# Nanobody design against coenzyme PQQ synthesis protein D

The target is coenzyme PQQ synthesis protein D from Eubacteriales, or possibly one domain of it.

Target sequence: MKLKKEFVLRRLADCNVVLYIGEGAANLNGMTTLNETGRFLWEQLQTEKTVDQLVSALREEYEVDEETAYQHVQAFTNKLKEEGYLE

Starting nanobody, numbered sequentially along the chain: QVQLVESGGSLVQPGGSLRLSCAASGRNQLPVAEGWFRQAPGKEREFVAAIDLFFQRPNYADSAKGRFTLSRDNTKNTVYLQMNSLKPDDTAVYYCAALLGTGNERIPEDYDYWGQGTQVTVSS

Predicted complex (target, then binder):
Amino acid sequence: MKLKKEFVLRRLADCNVVLYIGEGAANLNGMTTLNETGRFLWEQLQTEKTVDQLVSALREEYEVDEETAYQHVQAFTNKLKEEGYLE
Amino acid sequence: QVQLVESGGSLVQPGGSLRLSCAASGRNQLPVAEGWFRQAPGKEREFVAAIDLFFQRPNYADSAKGRFTLSRDNTKNTVYLQMNSLKPDDTAVYYCAALLGTGNERIPEDYDYWGQGTQVTVSS
Repeated sequence: MKLKKEFVLRRLADCNVVLYIGEGAANLNGMTTLNETGRFLWEQLQTEKTVDQLVSALREEYEVDEETAYQHVQAFTNKLKEEGYLE
Repeated sequence: QVQLVESGGSLVQPGGSLRLSCAASGRNQLPVAEGWFRQAPGKEREFVAAIDLFFQRPNYADSAKGRFTLSRDNTKNTVYLQMNSLKPDDTAVYYCAALLGTGNERIPEDYDYWGQGTQVTVSS
């Protein structure tokens, strides 16, 4: 799985902000933000990754057990699918 | 393990306001969602509001929309439910809850940890 190129993450005023940079887009109302774990997983998904690769990356970065890492990765990627962020 | 403690429930008049708090404690296990539910006498526990971990974007039941505001203070590991324009139908025990894994954040049966509840009574 991999993020669509039209969505970019930027650090603005101590927030991690998702911006749409596709043609004709200018609306930032209801600005979408991510916490630090969401930022980390978002950056991993700039390239093609599997669930297992995301879990391994999360566990290398944070003190988290395998079950919790799978739960977080699955919840995050399901949200990305629902919101239309994934290619 | 996460322990959840609600506070702020009380008796208020119709049209009044209350702020409920849900403080999380214990070993640091971040839930993927935190929610508020309520149960009136003789009714099933129903969804009020929830916020997810990653996007920190609240969602509300239709009965709460426009009157209730959910927010989170990450430094205190505390979720707040600001309740305005309270009505007698809002009378219930309010519970906070944490969802650790995959599940529907609007479905109480999907939640893993629950607080003990705080009573909100709206009466003249």

Every structure and binding effect described here is a computer prediction, not a measurement.

## Design 1

The changes V32S, F54R, L100V and G101A together bring a large predicted loss, so the starting nanobody remains the incumbent. Its V32, in CDR1, rests against target H72 and A75. Its F54, in CDR2, lies against target T37, H72 and F76 and forms a backbone hydrogen bond with N35, while L100 and G101 in CDR3 only graze the target. The variant cannot be placed reliably. A charged arginine may suit the surface around target F76 poorly, but no change is tested alone.

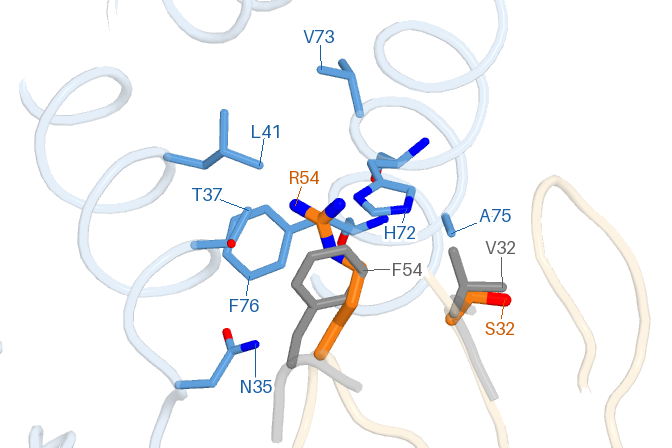
F54R and V32S on the earlier pose near target N35, H72, A75 and F76, with old side chains gray, new ones orange and target residues blue. Each close-up shows one of several predicted models, with close polar atoms joined by dashes; a bond that most other predictions lack is treated as absent in the text.

## Design 2

Combining P31D with L100I is predicted to improve binding, and this design becomes the incumbent. P31 had no consistent contact, whereas D31 brushes target N35 and H72. I100 touches target T68 and H72 lightly, as the leucine did Q71 and H72. Nearby, binder L30 settles against target V64 and H72, though V32, F54 and F55 each give up some packing. These mixed shifts do not clearly explain the gain.

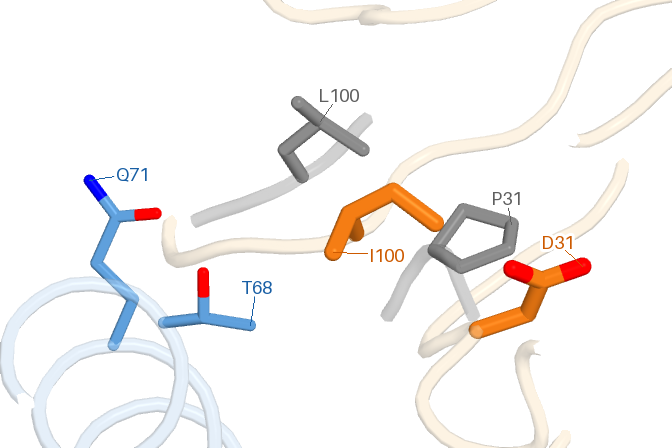
L100I and P31D, with target T68 and Q71.

## Design 3

With N28S, L30Y and R57Y, computed binding goes up, and all three changes are carried forward. Y30 keeps the leucine's contacts with target T37, V64 and H72 and also reaches T68. In CDR2, Y57 trades a salt bridge to target E83 for packing against T32 and E83 and a hydrogen bond to Y85. Binder F55 gains target W42 and F76, while position 28 stays out of steady contact. Broader aromatic packing plausibly helps, though the credit cannot be divided.

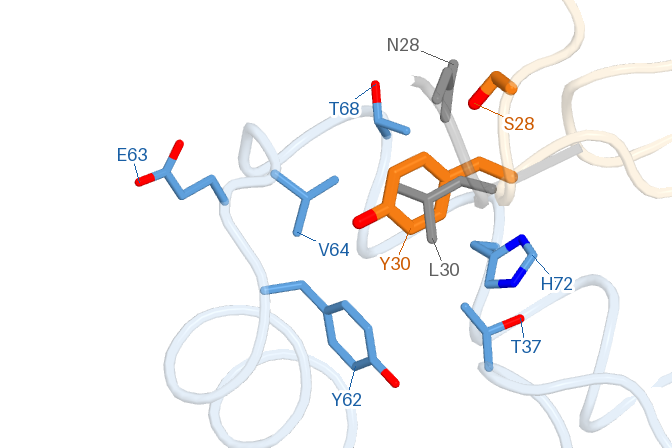
L30Y and N28S beside target T37, V64, T68 and H72.

## Design 4

The set L53I, F55L, Y57F and E105Q is predicted to be very harmful. In the incumbent, F55 nestles among target T32, L34, W42, F76, K79, L80 and Y85, a largely hydrophobic pocket that leucine would probably fill less well. F57 lacks the hydroxyl for bonding to target Y85, and Q105 lacks the charge that pairs E105 with target K79. Binder L53 hydrogen-bonds to target N35 through backbone, which isoleucine could in principle preserve. No dependable complex emerges to distinguish these effects.

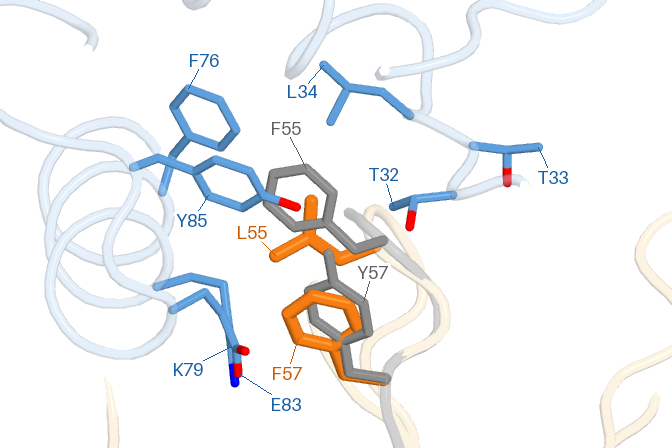
F55L and Y57F on the earlier pose, with target T32, L34, F76, K79 and Y85.

## Design 5

Y30L with P58T gives a predicted loss, and design 3 stays in place. L30 retains target V64 and H72 but loses T37 and T68, and neighboring binder Q29 leaves target T37 and Y62. Position 58 has no regular contact as either residue. Reduced CDR1 packing is a likely cause in this setting, and the new packing of binder T102 against target Q71, A75 and Q74 apparently does not compensate.

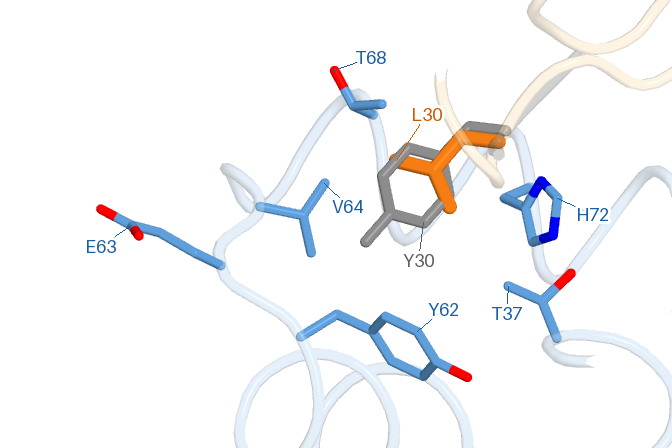
Y30L among target T37, V64, T68 and H72.

## Design 6

Computed binding goes down sharply with Y30L, D52E and P58T, and the binding mode becomes uncertain. This design differs from design 5 only by D52E, which therefore accounts for the further drop. The incumbent's D52 sits against target K79. Glutamate keeps the charge but is one methylene longer, which may be awkward alongside these particular neighbors.

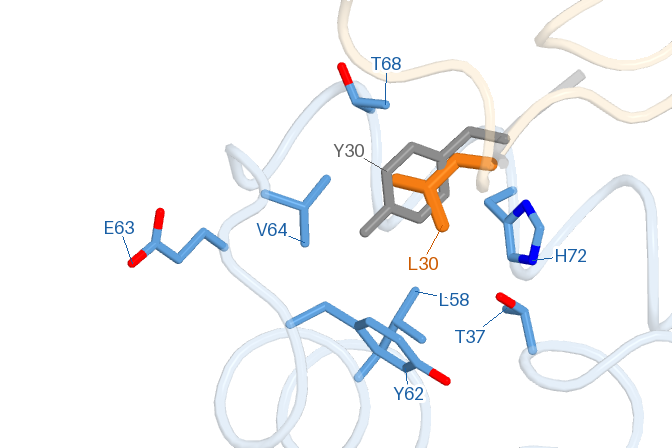
Y30L, with target T37, L58, V64 and H72.

## Design 7

Y30H, D31I, L53I and G101L are predicted to impair binding severely. Histidine puts a smaller, more polar ring where Y30 covers target T37, V64, T68 and H72. I31 removes a charge beside target H72, I53 adds branching next to the backbone bond with target N35, and L101 adds bulk where glycine skims target Q71 and A75. Without a trustworthy model of the complex, the cause stays open.

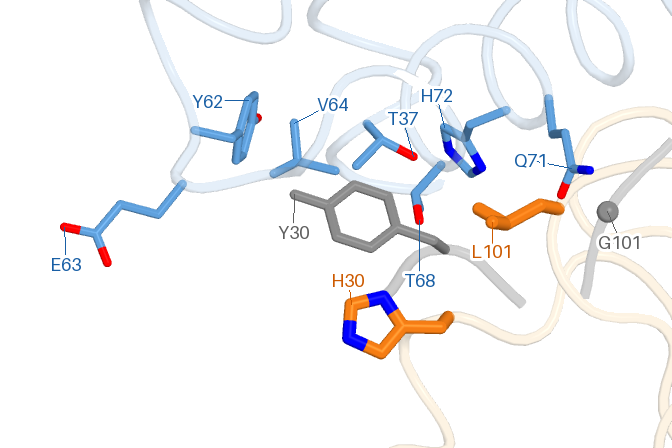
Y30H and G101L on the earlier pose, near target V64, T68, Q71 and H72.

## Design 8

A large predicted loss follows from Q29Y and Y57R. Y29 keeps the glutamine's contacts with target T37 and Y62 and adds V64. R57 recovers the salt bridge to target E83 but gives up the tyrosine's packing and its hydrogen bond to Y85, and binder F55 loses target W42. The CDR2 losses may matter here, but the contacts hardly explain so large a drop. Design 3 remains the incumbent.

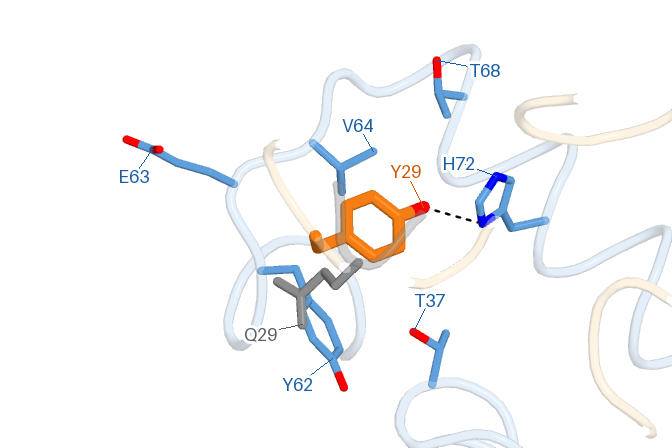
Q29Y near target T37, Y62 and V64, with the old binder laid onto the new pose.

## Design 9

Together, Y30L, D31P and D52E are predicted to be strongly harmful. The changes shrink the side chain over target V64 and H72, stiffen the adjacent CDR1 backbone and lengthen the acid beside target K79. As in design 6, which shares L30 and E52, the model finds no convincing placement, so the proline need not be responsible.

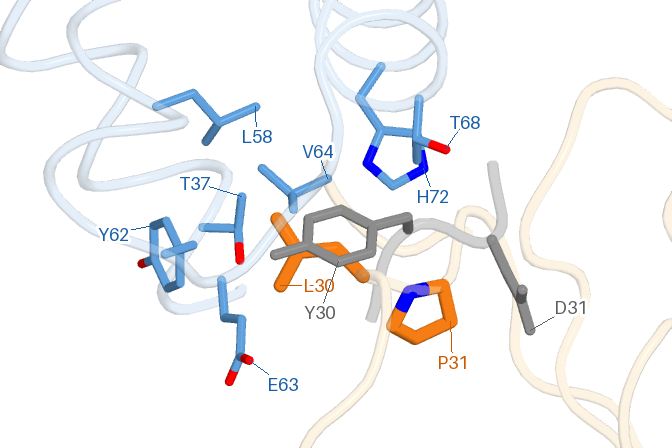
Y30L and D31P, with target T37, V64, T68 and H72.

## Design 10

For Q29N, L53P, F55E and Y57D, computed binding falls steeply and no credible complex is found. N29 shortens a side chain that reaches target T37 and Y62, and P53 constrains the backbone that bonds to target N35. E55 and D57 replace aromatic rings with acids near target E83. Burying a charge in the hydrophobic pocket and repelling E83 are both plausible costs.

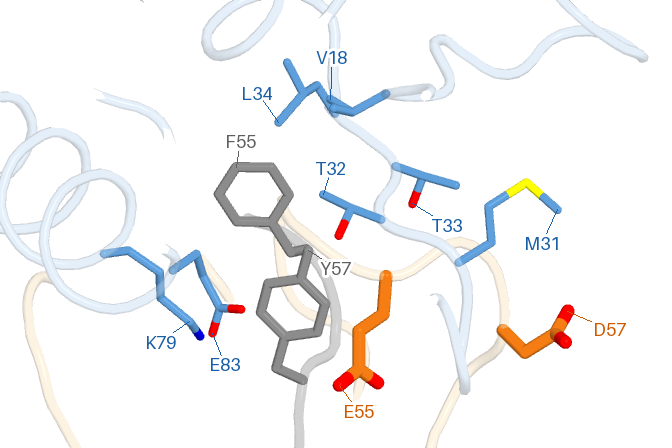
F55E and Y57D near target T32, L34, K79 and E83.

## Design 11

D31T, F55D and Y57N also produce a large predicted loss, with no well-defined binding mode. D31 only skims target H72, so the CDR2 changes are the likelier cause. Short, polar side chains cannot reproduce the packing of F55 against target L34, F76 and L80, or of Y57 against target T32 and E83.

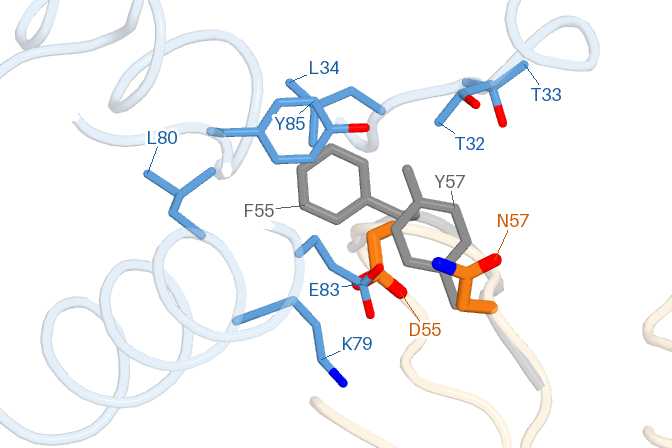
F55D and Y57N on the earlier pose, with target T32, L34, L80, E83 and Y85.

## Design 12

Binding is predicted to be greatly impaired by Y30L, Y57K and E105T. L30 again loses target T37 and T68. K57 makes no lasting contact, so despite its charge it does not pair with target E83 as arginine does. T105 gives up the salt bridge to target K79, and binder D52 also leaves that lysine. The loss probably reflects several sites weakening at once.

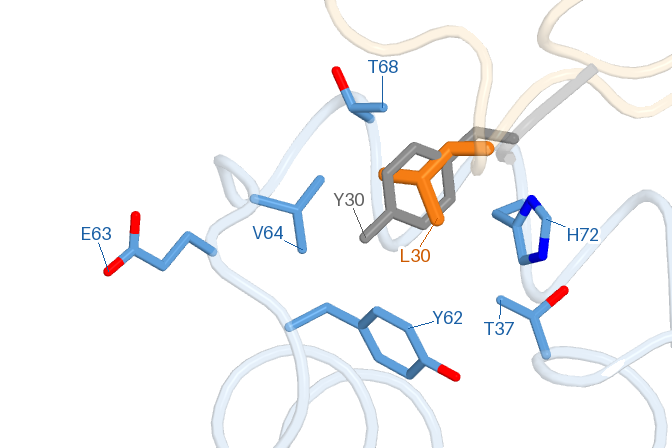
Y30L beside target T37, V64, T68 and H72.

## Design 13

The pair F55Q and T102H is predicted to be very harmful, leaving the nanobody's position unresolved. Glutamine is uncharged, but offers the pocket around target L34 and F76 a polar amide in place of a ring. H102 replaces a CDR3 threonine that hydrogen-bonds to the backbone of target Q71. Either change could contribute.

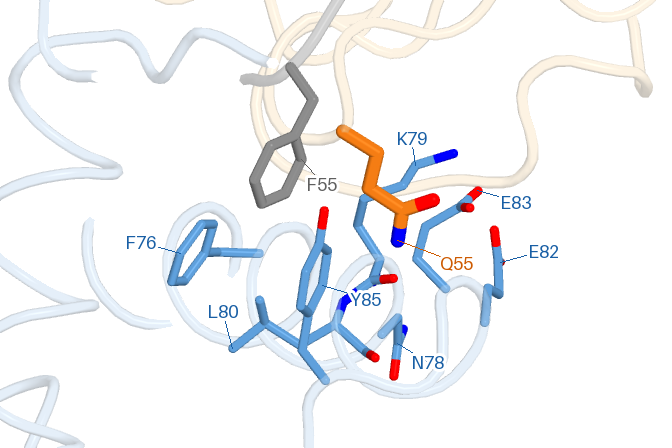
F55Q on the earlier pose, near target F76, K79, L80 and Y85.

## Design 14

Y30W, D52H, F55L and Y57Q send computed binding far down. W30 keeps the tyrosine's contacts and adds target L58 and Y62, and H52 still lies against target K79. L55, however, holds only target T32 and K79, losing L34, W42, F76, L80 and Y85. Q57 merely grazes the surface that Y57 covered. Extra CDR1 contact apparently cannot make up for a poorly filled CDR2 site.

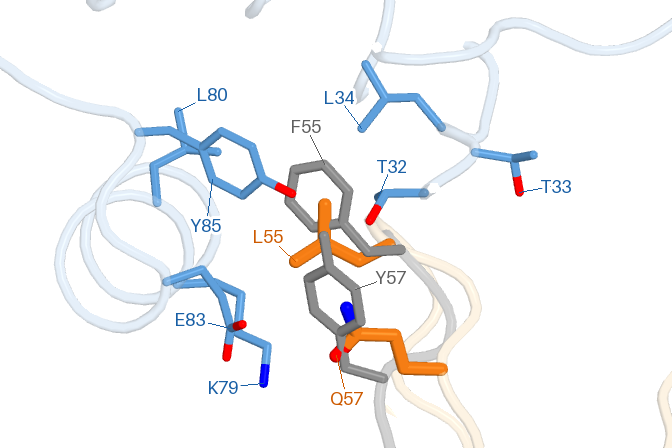
F55L and Y57Q, with target T32, L34, K79, L80 and Y85.

## Design 15

With Y30F, F55L and Y57L, the predicted loss is again large, and design 3 is retained. F30 keeps a ring for the surface around target V64 and H72, while both CDR2 rings become leucines and the hydroxyl that bonds to target Y85 disappears. The complex cannot be modelled with confidence. Alongside designs 4 and 14, this suggests that hydrophobicity alone is insufficient at position 55.

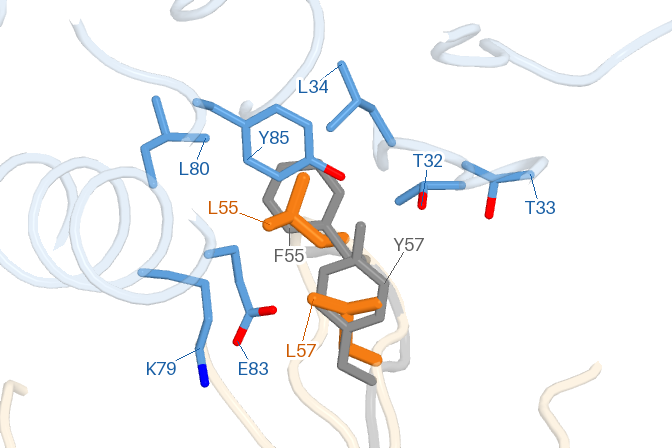
F55L and Y57L on the earlier pose, near target T32, L34, E83 and Y85.

## Design 16

The combination Q29Y, Y30L, D52E and Y57R is predicted to be helpful and becomes the incumbent. Y29 keeps target Y62, leaves T37 and hydrogen-bonds to the backbone of E63, while binder R27 gains a salt bridge to E63. L30 holds target V64 and H72, E52 stays against K79, and R57 pairs with E83. Binder Q56 gains a hydrogen bond to target T33, although F55 loses W42, F76 and L80.

Each change has already appeared in a predicted loss. Indeed, this is design 8 plus Y30L and D52E, so the effects depend on context. Perhaps the smaller L30 lets Y29 and R27 settle against target E63.

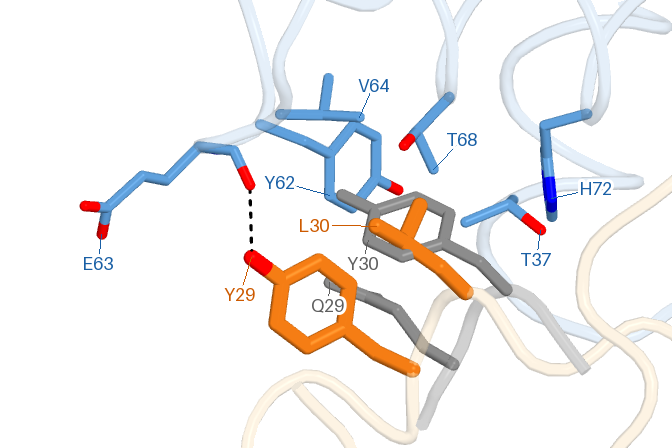
Y30L and Q29Y, with target Y62, E63, V64 and H72.

## Design 17

D31P, F54Q and P58T yield a predicted gain and are kept. Like the phenylalanine, Q54 lies against target H72 and F76 and preserves the backbone bond to N35. It loses target A75 but adds hydrogen bonds to H72 and to the backbones of H72 and F76. A neutral amide can thus satisfy polar groups that a phenyl ring only covers.

P31 still just brushes target H72, and T58 makes no consistent contact. CDR1 nevertheless rearranges: S28 now hydrogen-bonds to target D65 and T68, while Y29 loses its hold on Y62 and E63. The new hydrogen bonds plausibly underlie the gain, though no change is isolated.

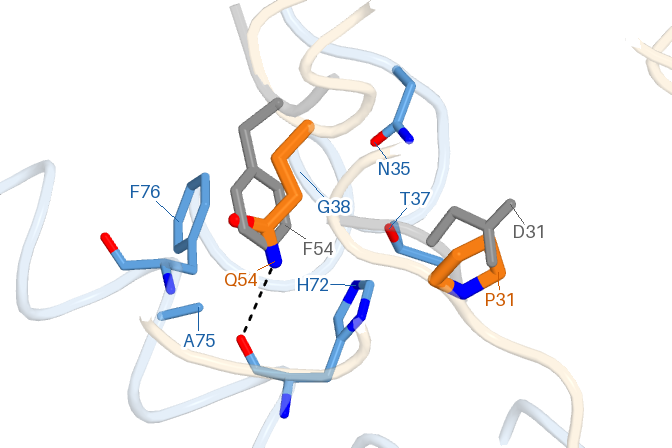
F54Q and D31P near target N35, H72, A75 and F76.

## The resulting nanobody

Design 17 is the best overall, with a confidently modelled interface and far better predicted binding than the start. It carries N28S, Q29Y, D52E, F54Q, P58T and L100I, while positions 30, 31 and 57 have returned to their original residues.

Final sequence: QVQLVESGGSLVQPGGSLRLSCAASGRSYLPVAEGWFRQAPGKEREFVAAIELQFQRTNYADSAKGRFTLSRDNTKNTVYLQMNSLKPDDTAVYYCAALIGTGNERIPEDYDYWGQGTQVTVSS

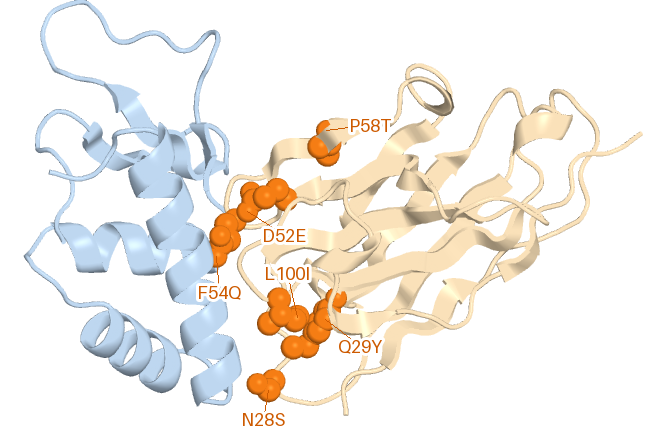
The final complex, with the target pale blue, the binder pale orange and side chains that differ from the start as orange spheres.

## What this target wants from a binder

The predictions favor an interface centered on CDR2. Binder position 55 suits phenylalanine, set among target T32, L34, F76, K79 and L80. Positions 53 and 54 supply backbone hydrogen bonds to target N35, and glutamine at 54 adds bonds around H72 and F76. Q56 bonds to target T33. Position 57 accepts either arginine, paired with target E83, or tyrosine, depending on the other residues.

In CDR1, the models favor leucine or tyrosine at 30, again depending on context, against target T37, V64 and H72. V32 covers target H72 and A75, and a small hydroxyl at 28 can bond to D65 and T68. CDR3 contributes at the edge, with I100 against target Q71 and T102 bonding to N78.

The clearest thing to avoid is replacing F55: every design with an aliphatic, polar or acidic residue there shows a large predicted loss, though always alongside other changes. Arginine at 54 and removal of the charge at 105 also appear only in predicted losses. Changes at 29, 30, 52 and 57 are best judged together, since the same residues can raise or lower computed binding in different combinations.